# Refining a minibinder against the chaperone FliS

The target is FliS from Eubacteriales, a flagellar secretion chaperone that escorts flagellin before its export. The binding site is a broad, mostly helical surface that mixes hydrophobic and charged side chains.

Target sequence: MLENPYQQYKQISIMTASPGELTLMLYDGCLKQIGLANKFIDSHEKKNIALQKAQAILTELMSTLDMDYEISYNLFHMYEFIFRLLVHANIKNSKEDLDHASALLSDLRQAWAETVNKHRRGLHNDE

Starting binder, a 65-residue design with three helices: EEEEDDVDEVVALYREALRSKDTRERNGDILALLERALRDASDDDDDSSSTAARILRRAIRRFNQ

Here is the predicted structure of the unmutated complex.
């Protein structure tokens, strides 16, 4: 089976993605890792690896956030809260904490995606 | 090299893009639009144009509780 066309498609998408689209890719990656941790709750090693990856993504989101905007403070605190939910979920093997983290991040992703779409339409209309 | 999850690849490429591109200026536009949407949506609207603001307001309220 040809993996190269799929791999080439992904690399081109990332290289041409707007910053807003890259952020969506990070949200999706984080949600995927939380889902894997939920699936592998009984395997401390697999669960821990997935949560470490999810936490790394949240750290990247927090460290690259532009704090010149008032809404950035709300986003930062929500990212930090999700991060802490993942830490507690890992220690306690809590699916409830994973579900809470996933639900909040999904809300953020949905709002971000809608705004990216509005921004793209606005650029198109202005030009 | 070992083949990793799609997530590791995306994170690595994201970090490369931030280091080699001027990507911060585009996220500022998204943040400004989100901030404006929150400001404009003072109550529940039945329109899809306010969905992002309603979702984000709900997330902020839940977090602050």
């Amino acid at each position: 089976m040809l993996e190269n066309p799929y791999q080439q498609y992904k690399q081109i998408s990332i290289m041409t993605a707007s910053p807003g689209e890259l952020t969506l890719m990070l949200y999706d990656g984080c949600l995927k890792q939380i889902g894997l941790a939920n699936k592998f709750i009984d395997s401390h090693e697999k669960k821990n690896i997935a949560l470490q990856k999810a936490q790394a993504i949240l750290t990247e989101l927090m460290s690259t956030l532009d704090m010149d905007y008032e809404i950035s403070y709300n986003l930062f605190h929500m990212y930090e809260f999700i991060f802490r939910l993942l830490v507690h979920a890992n220690i306690k093997n809590s699916k409830e904490d994973l579900d809470h983290a996933s639900a909040l991040l999904s809300d953020l992703r949905q709002a971000w995606a809608e705004t990216v779409n509005k921004h793209r339409r606005g650029l198109h209309n202005d030009e | 090299e070992e083949e990793e999850d799609d997530v590791d690849e995306v994170v690595a490429l994201y970090r490369e893009a931030l280091r080699s591109k001027d990507t911060r200026e585009r996220n500022g536009d998204i943040l400004a639009l989100l901030e404006r949407a929150l400001r404009d949506a003072s109550d529940d609207d039945d329109d899809s144009s306010s969905t992002a603001a309603r979702i984000l307001r709900r997330a902020i309220r839940r977090f602050n509780q």

In the starting model, binder helix 1 lies along target Leu22, Leu26 and Glu60, helix 2 crosses target Pro19, Ile71 and Trp112, and helix 3 reaches target Met78 and Asp107. All structures and binding outcomes here are computational estimates, and none has been measured. Every mutation is in the binder, and each design is built on and compared with the running best.

## Design 1

The Glu2→Asp mutant is predicted to preserve target binding. Neither acid makes a steady contact from the N-terminal loop, so shortening the side chain probably matters little. The starting design remains the running best.

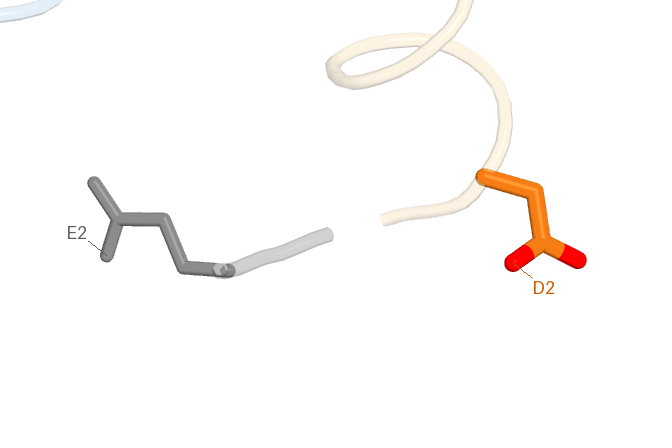
Glu2→Asp has no target residue close enough to draw; close-ups show old side chains in gray, new ones in orange and target residues in blue. Throughout, dashed lines are the polar contacts of just the one model drawn; the text goes by what most predictions agree on, which may be fewer bonds.

## Design 2

Incorporating Phe63→Ile is expected to leave affinity about the same. Both side chains rest against target His77, Met78 and Phe81, suggesting that this patch accepts a hydrophobic partner without an aromatic ring. The mutation is not kept.

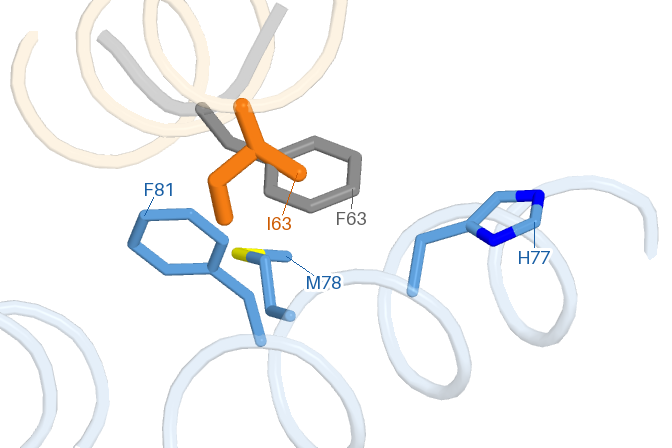
Phe63→Ile with target His77, Met78 and Phe81.

## Design 3

With Leu31→Phe, Leu34→Glu and Phe63→Lys, predicted engagement with the target fades. No reliable pose emerges. Originally, both leucines touch target Trp112, and Phe63 meets target Met78 and Phe81. Placing charges against these nonpolar surfaces may be costly, as may the extra bulk at position 31. All three mutations are dropped.

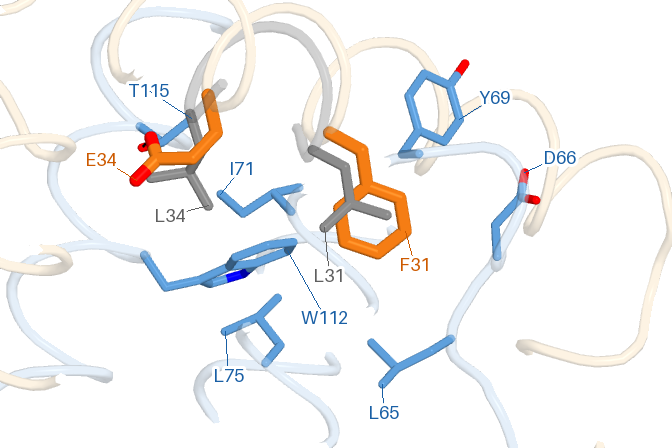
Leu31→Phe and Leu34→Glu amid target Tyr69, Ile71, Trp112 and Thr115.

## Design 4

The Asp5→Leu, Thr23→Arg, Asn27→His variant's predicted affinity increases. Arg23 keeps the contact with target Pro19 and is long enough to hydrogen-bond to the backbone of target Ala17. His27, like the asparagine, lies against target Pro19 and Trp112. Leu5 gives up a hydrogen bond to target Gln33 and only grazes the surface. Arginine's reach may help, but no mutation is tested alone. This becomes the running best.

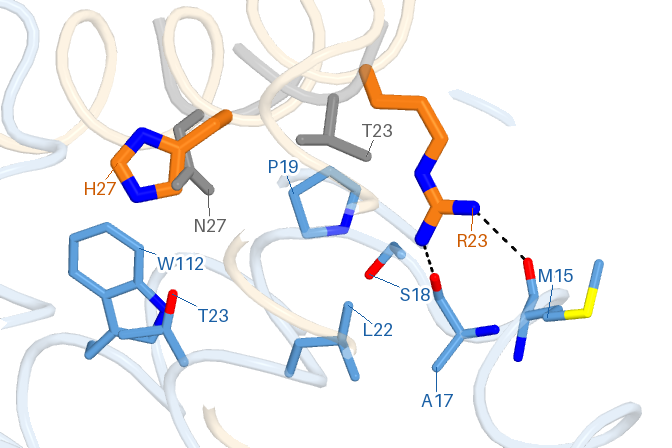
Asn27→His and Thr23→Arg near target Ala17, Pro19 and Trp112.

## Design 5

Scoring Glu9→Ala with Asp29→Gly suggests poorer binding. Glu9 has little contact to lose, whereas Asp29 hydrogen-bonds to target His119, which glycine merely brushes. Glycine also tends to destabilize helices, and binder Arg26 and Leu56 lose contacts elsewhere. Position 29 is the likelier cause, and the pair is discarded.

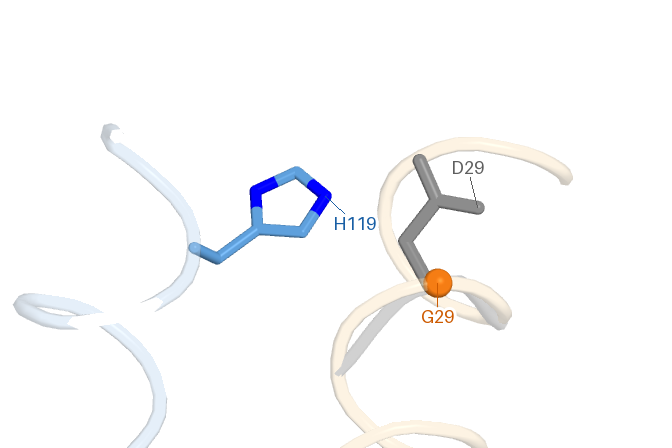
Asp29→Gly beside target His119.

## Design 6

The Glu35→Arg mutant shows diminished binding in the model. Glu35 sits near the like-charged target Glu70, and arginine turns that apparent repulsion into a salt bridge. However, the hydrogen bond to that residue's backbone disappears, and binder Arg26, Ala32 and Ala52 lose packing while Arg62 gains some. The losses seem to outweigh the charge pairing, so Glu35 stays.

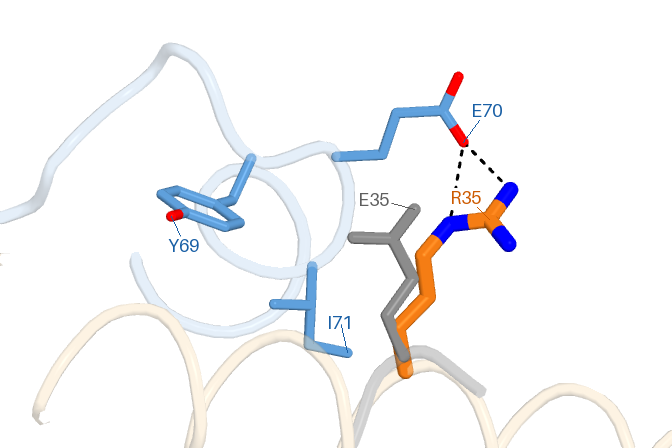
Glu35→Arg with target Tyr69, Glu70 and Ile71.

## Design 7

Incorporating Leu18→Thr, Ile30→Val and Arg62→His is expected to reduce affinity sharply. The model cannot place the binder with confidence. Each mutation shortens an interface side chain: Leu18 touches target Thr64, Ile30 nestles among target Trp112, Thr115, Val116 and His119, and Arg62 pairs with target Asp107. Any of these could be responsible, and none is kept.

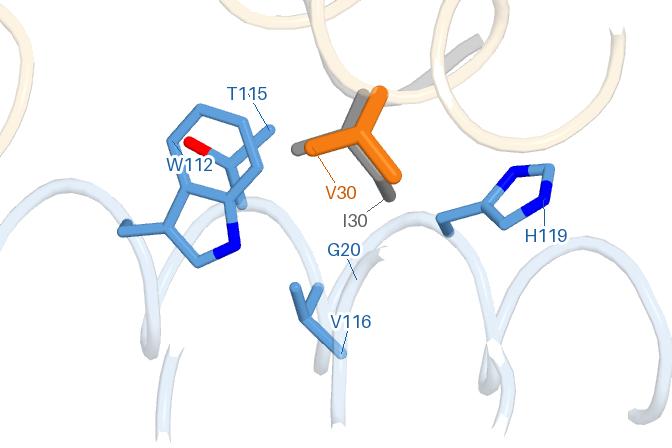
Ile30→Val among target Trp112, Thr115, Val116 and His119.

## Design 8

With Tyr14→Thr, Arg15→Trp and Glu35→Asp, engagement likely fades steeply in the prediction. There is no dependable pose to inspect. Threonine probably covers less of target Leu22 and Leu26 than tyrosine does, tryptophan cannot replace the salt bridge to target Glu60, and aspartate may fall short of the target Glu70 backbone. The running best stands.

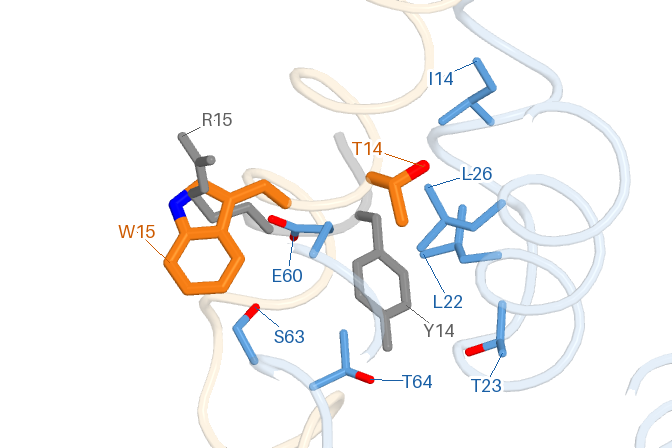
Tyr14→Thr and Arg15→Trp near target Leu22, Leu26, Glu60 and Thr64.

## Design 9

The Glu4→Trp, Val11→Trp, Arg23→Phe variant's computed affinity decreases greatly. Its pose is uncertain. Glu4 has only glancing contacts, but tryptophan may be too large where Val11 meets target Glu60, and a phenylalanine side chain cannot supply Arg23's hydrogen bond to target Ala17. The set is dropped.

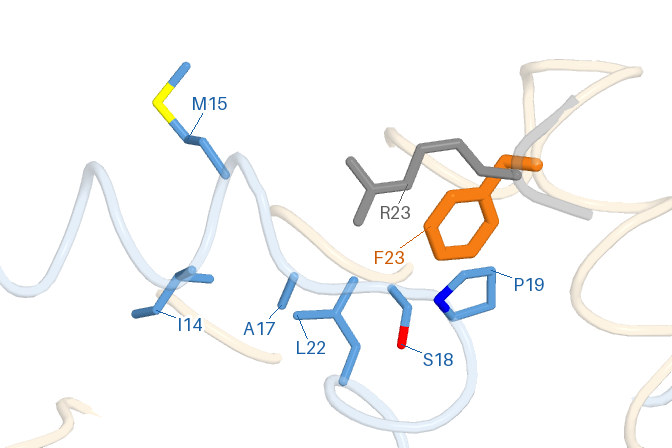
Arg23→Phe near target Ala17, Pro19 and Leu22.

## Design 10

Scoring Glu9→Gln, Gly28→Met and Asp29→Leu suggests much poorer binding. The complex gives no trustworthy pose. Methionine may crowd target Tyr69, which Gly28 just skims, and leucine cannot hydrogen-bond to target His119. This echoes design 5, although both designs also change Glu9. Nothing is carried forward.

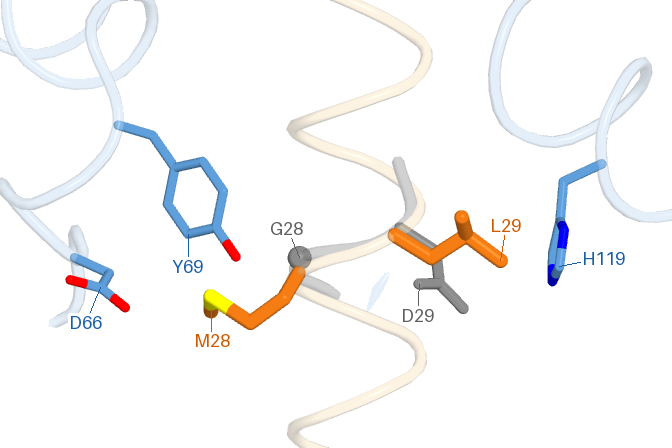
Gly28→Met and Asp29→Leu with target Asp66, Tyr69 and His119.

## Design 11

The Tyr14→Ile, Thr51→Pro mutant has strongly diminished predicted binding. No clear pose is found. Isoleucine lacks tyrosine's hydroxyl for hydrogen bonding to target Thr64. Thr51 hardly meets target Glu114, but proline could distort binder helix 3. This design cannot separate the two effects, and it is set aside.

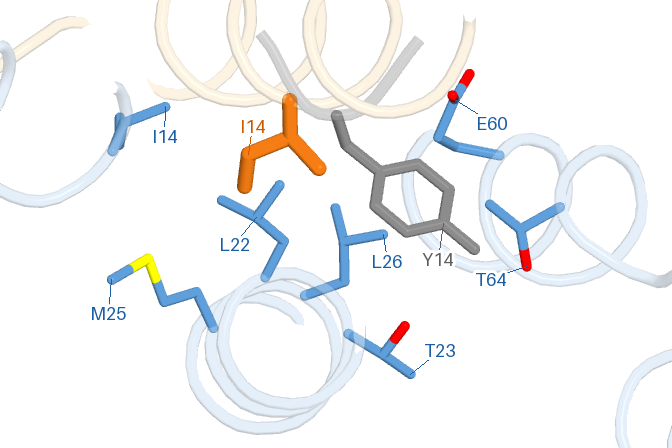
Tyr14→Ile among target Leu22, Leu26, Glu60 and Thr64.

## Design 12

Incorporating Leu18→Met is expected to boost affinity. Both residues lean on target Thr64, so the contacts do not explain the gain. Methionine's flexible, unbranched chain may simply fit better. This becomes the running best.

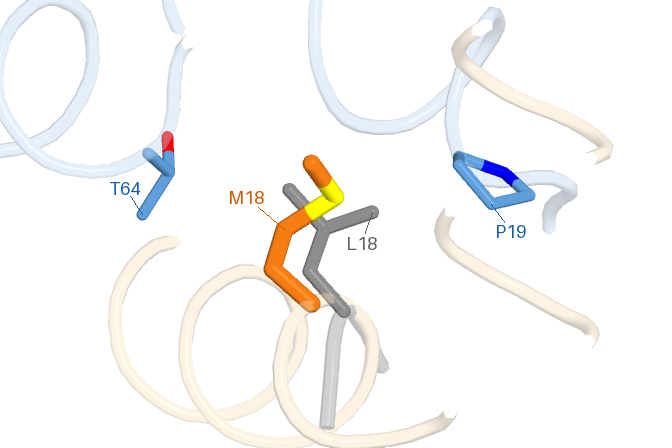
Leu18→Met with target Pro19 and Thr64.

## Design 13

With Glu4→Asp, Tyr14→Ile and Ile55→Ala, modelled engagement intensifies. Asp4 forms a salt bridge with target Lys32. Ile14 loses the hydrogen bond to target Thr64 but still contacts it, along with target Leu22, Leu26 and Glu60. Ala55 keeps target Gln110 and Ala111 while releasing Asp107.

Smaller side chains may let the helices settle differently, as binder Leu13 and His27 gain contacts. Ile14 is evidently tolerated here, which points suspicion at Pro51 in design 11, though the backgrounds differ. All three mutations enter the running best.

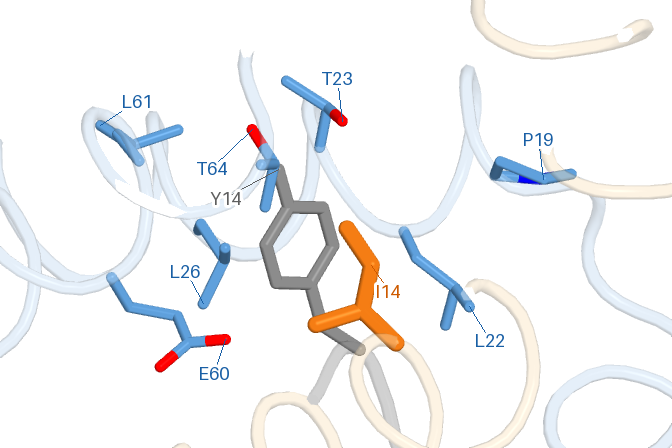
Tyr14→Ile among target Leu22, Leu26, Glu60 and Thr64.

## Design 14

The Leu5→Gln, Val10→Ala, Ala52→Gln variant's predicted affinity decreases sharply. Gln5 loses target Met25, and Ala10 no longer reaches target Leu22, Met25 or Leu26. Gln52 has the same partners as alanine, target Ala111 and Glu114. Lost hydrophobic coverage is a plausible cause, although crowding at position 52 could contribute. These mutations are discarded.

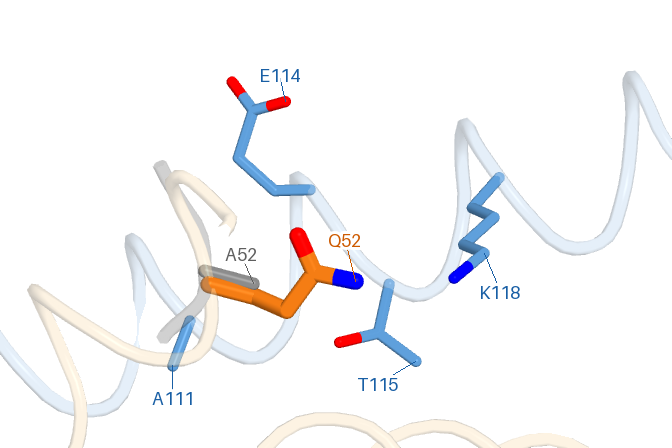
Ala52→Gln near target Ala111 and Glu114.

## Design 15

Scoring Ile14→Ser, Ala52→Lys and Arg62→His suggests far poorer binding. Ser14 hydrogen-bonds to target Glu60 but loses Leu22 and Thr64. Lys52 gains a salt bridge to target Glu114 but leaves Ala111. His62 keeps none of arginine's contacts with target His100, Ala103, Leu104 and Asp107. The new polar interactions apparently cannot repay these losses, and the running best is unchanged.

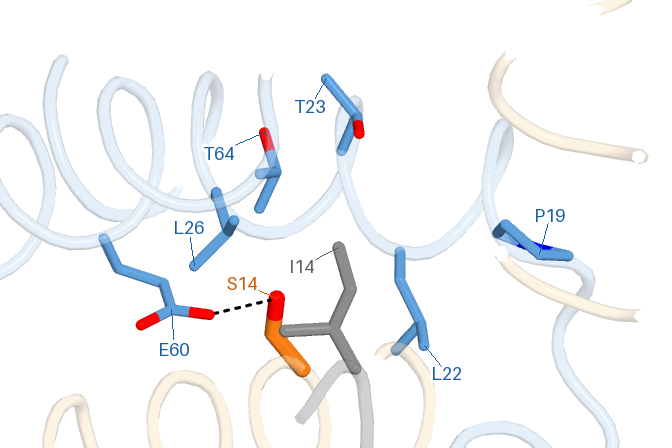
Ile14→Ser near target Leu22, Leu26 and Glu60.

## Design 16

The Ala17→Leu, Leu56→Phe mutant shows enhanced predicted binding. Ala17 scarcely reaches target Leu22, whereas leucine presses against both target Ile14 and Leu22. Leu56 sits loosely, while phenylalanine fills a pocket lined by target Ile71, Asn74, Leu75, Met78, Leu108 and Ala111. Both mutations appear to fill spare hydrophobic space, though their shares of the gain are unknown. This becomes the running best.

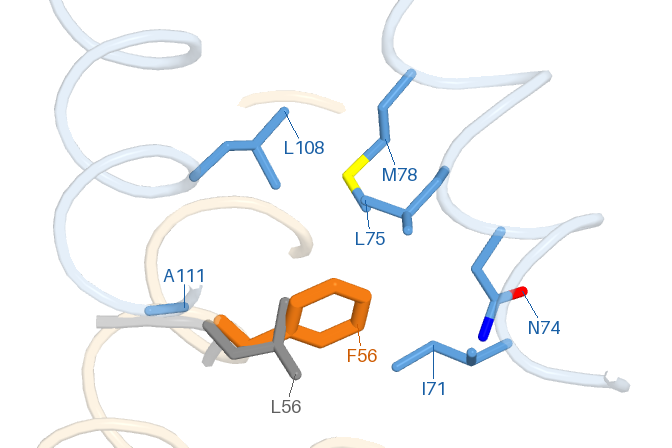
Leu56→Phe among target Ile71, Asn74, Leu75, Met78, Leu108 and Ala111.

## Design 17

Incorporating Met18→Leu and Ile30→Leu is expected to reduce affinity greatly. Leu18 keeps target Leu22 and adds Pro19, while Leu30 retains all of isoleucine's partners. Binder Arg24 loses a hydrogen bond to the target Ser63 backbone, but the contacts explain little of so large a drop. Side-chain shape may matter, consistent with methionine's advantage in design 12. Neither mutation is kept.

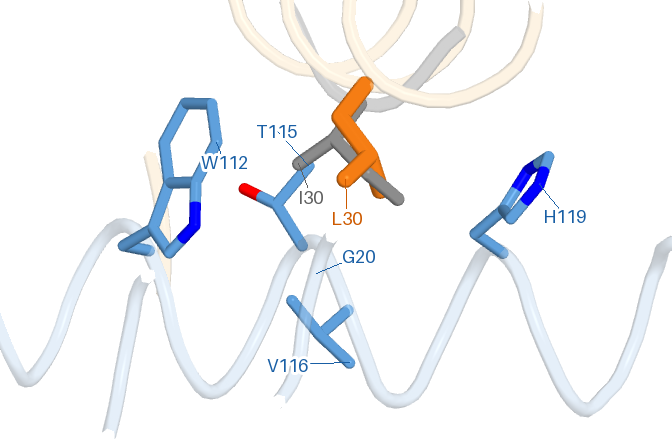
Ile30→Leu among target Trp112, Thr115, Val116 and His119.

## Design 18

With Glu1→Phe, Arg26→Glu and Ser48→Glu, predicted engagement remains steady. Loop positions 1 and 48 make no lasting contact before or after. Glu26 still touches target Pro19 and adds His119, suggesting that the sign of this charge matters little. The running best stays.

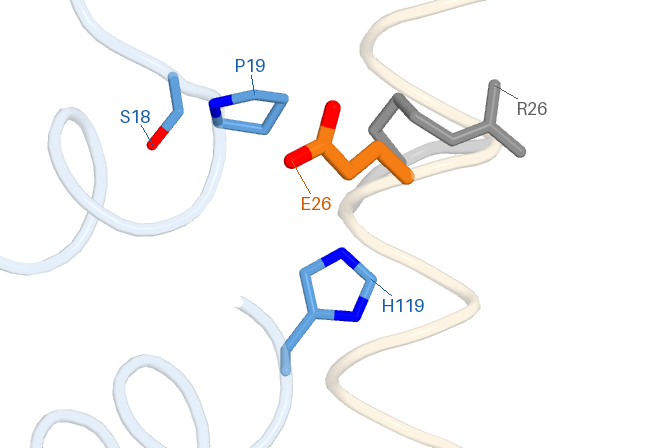
Arg26→Glu with target Ser18, Pro19 and His119.

## The overall best

Design 16 is the best overall, with a confidently modelled interface and far better predicted binding than the start. It carries Glu4→Asp, Asp5→Leu, Tyr14→Ile, Ala17→Leu, Leu18→Met, Thr23→Arg, Asn27→His, Ile55→Ala and Leu56→Phe.

Final sequence: EEEDLDVDEVVALIRELMRSKDRRERHGDILALLERALRDASDDDDDSSSTAARAFRRAIRRFNQ

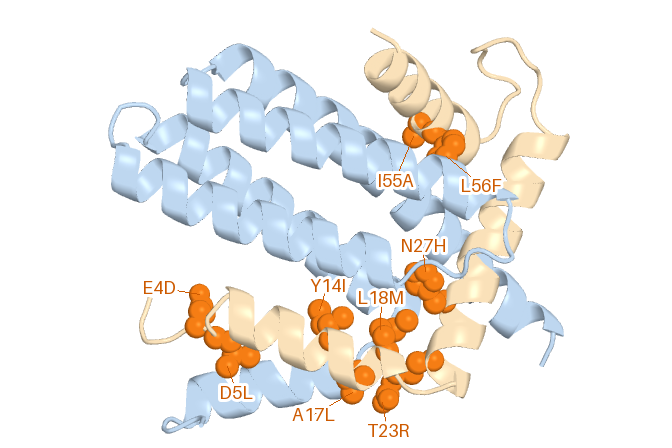
The final complex, with the target in pale blue, the binder in pale orange and side chains that differ from the start as orange spheres.

## What FliS wants from a binder

The predictions favor well-fitted hydrophobic side chains on all three binder helices. On helix 1, Ile14, Leu17 and Met18 gather around target Leu22, with Val10 nearby. On helix 2, Ile30, Leu31 and Leu34 cover the surface around target Ile71, Trp112 and Thr115. On helix 3, Phe56 fills the pocket by target Met78 and Leu108, alanines at 52 and 55 face target Ala111, and position 63 accepts phenylalanine or isoleucine.

Around this core, the models favor keeping binder Arg15 for target Glu60, Arg62 for target Asp107, Glu35 for the backbone of target Glu70 and Ile71, and Asp29 near target His119. Arg23 and His27 suit the region around target Pro19 and Trp112. Binder positions 1, 2, 26 and 48 appear tolerant.

The predictions argue against charges on the hydrophobic face, small polar residues at 14, large ones at 11, 28 or 52, and new glycine or proline in the helices. These warnings come from combined mutations and are therefore tentative. Above all, the models discourage trading established packing and hydrogen bonds for a salt bridge that merely looks attractive.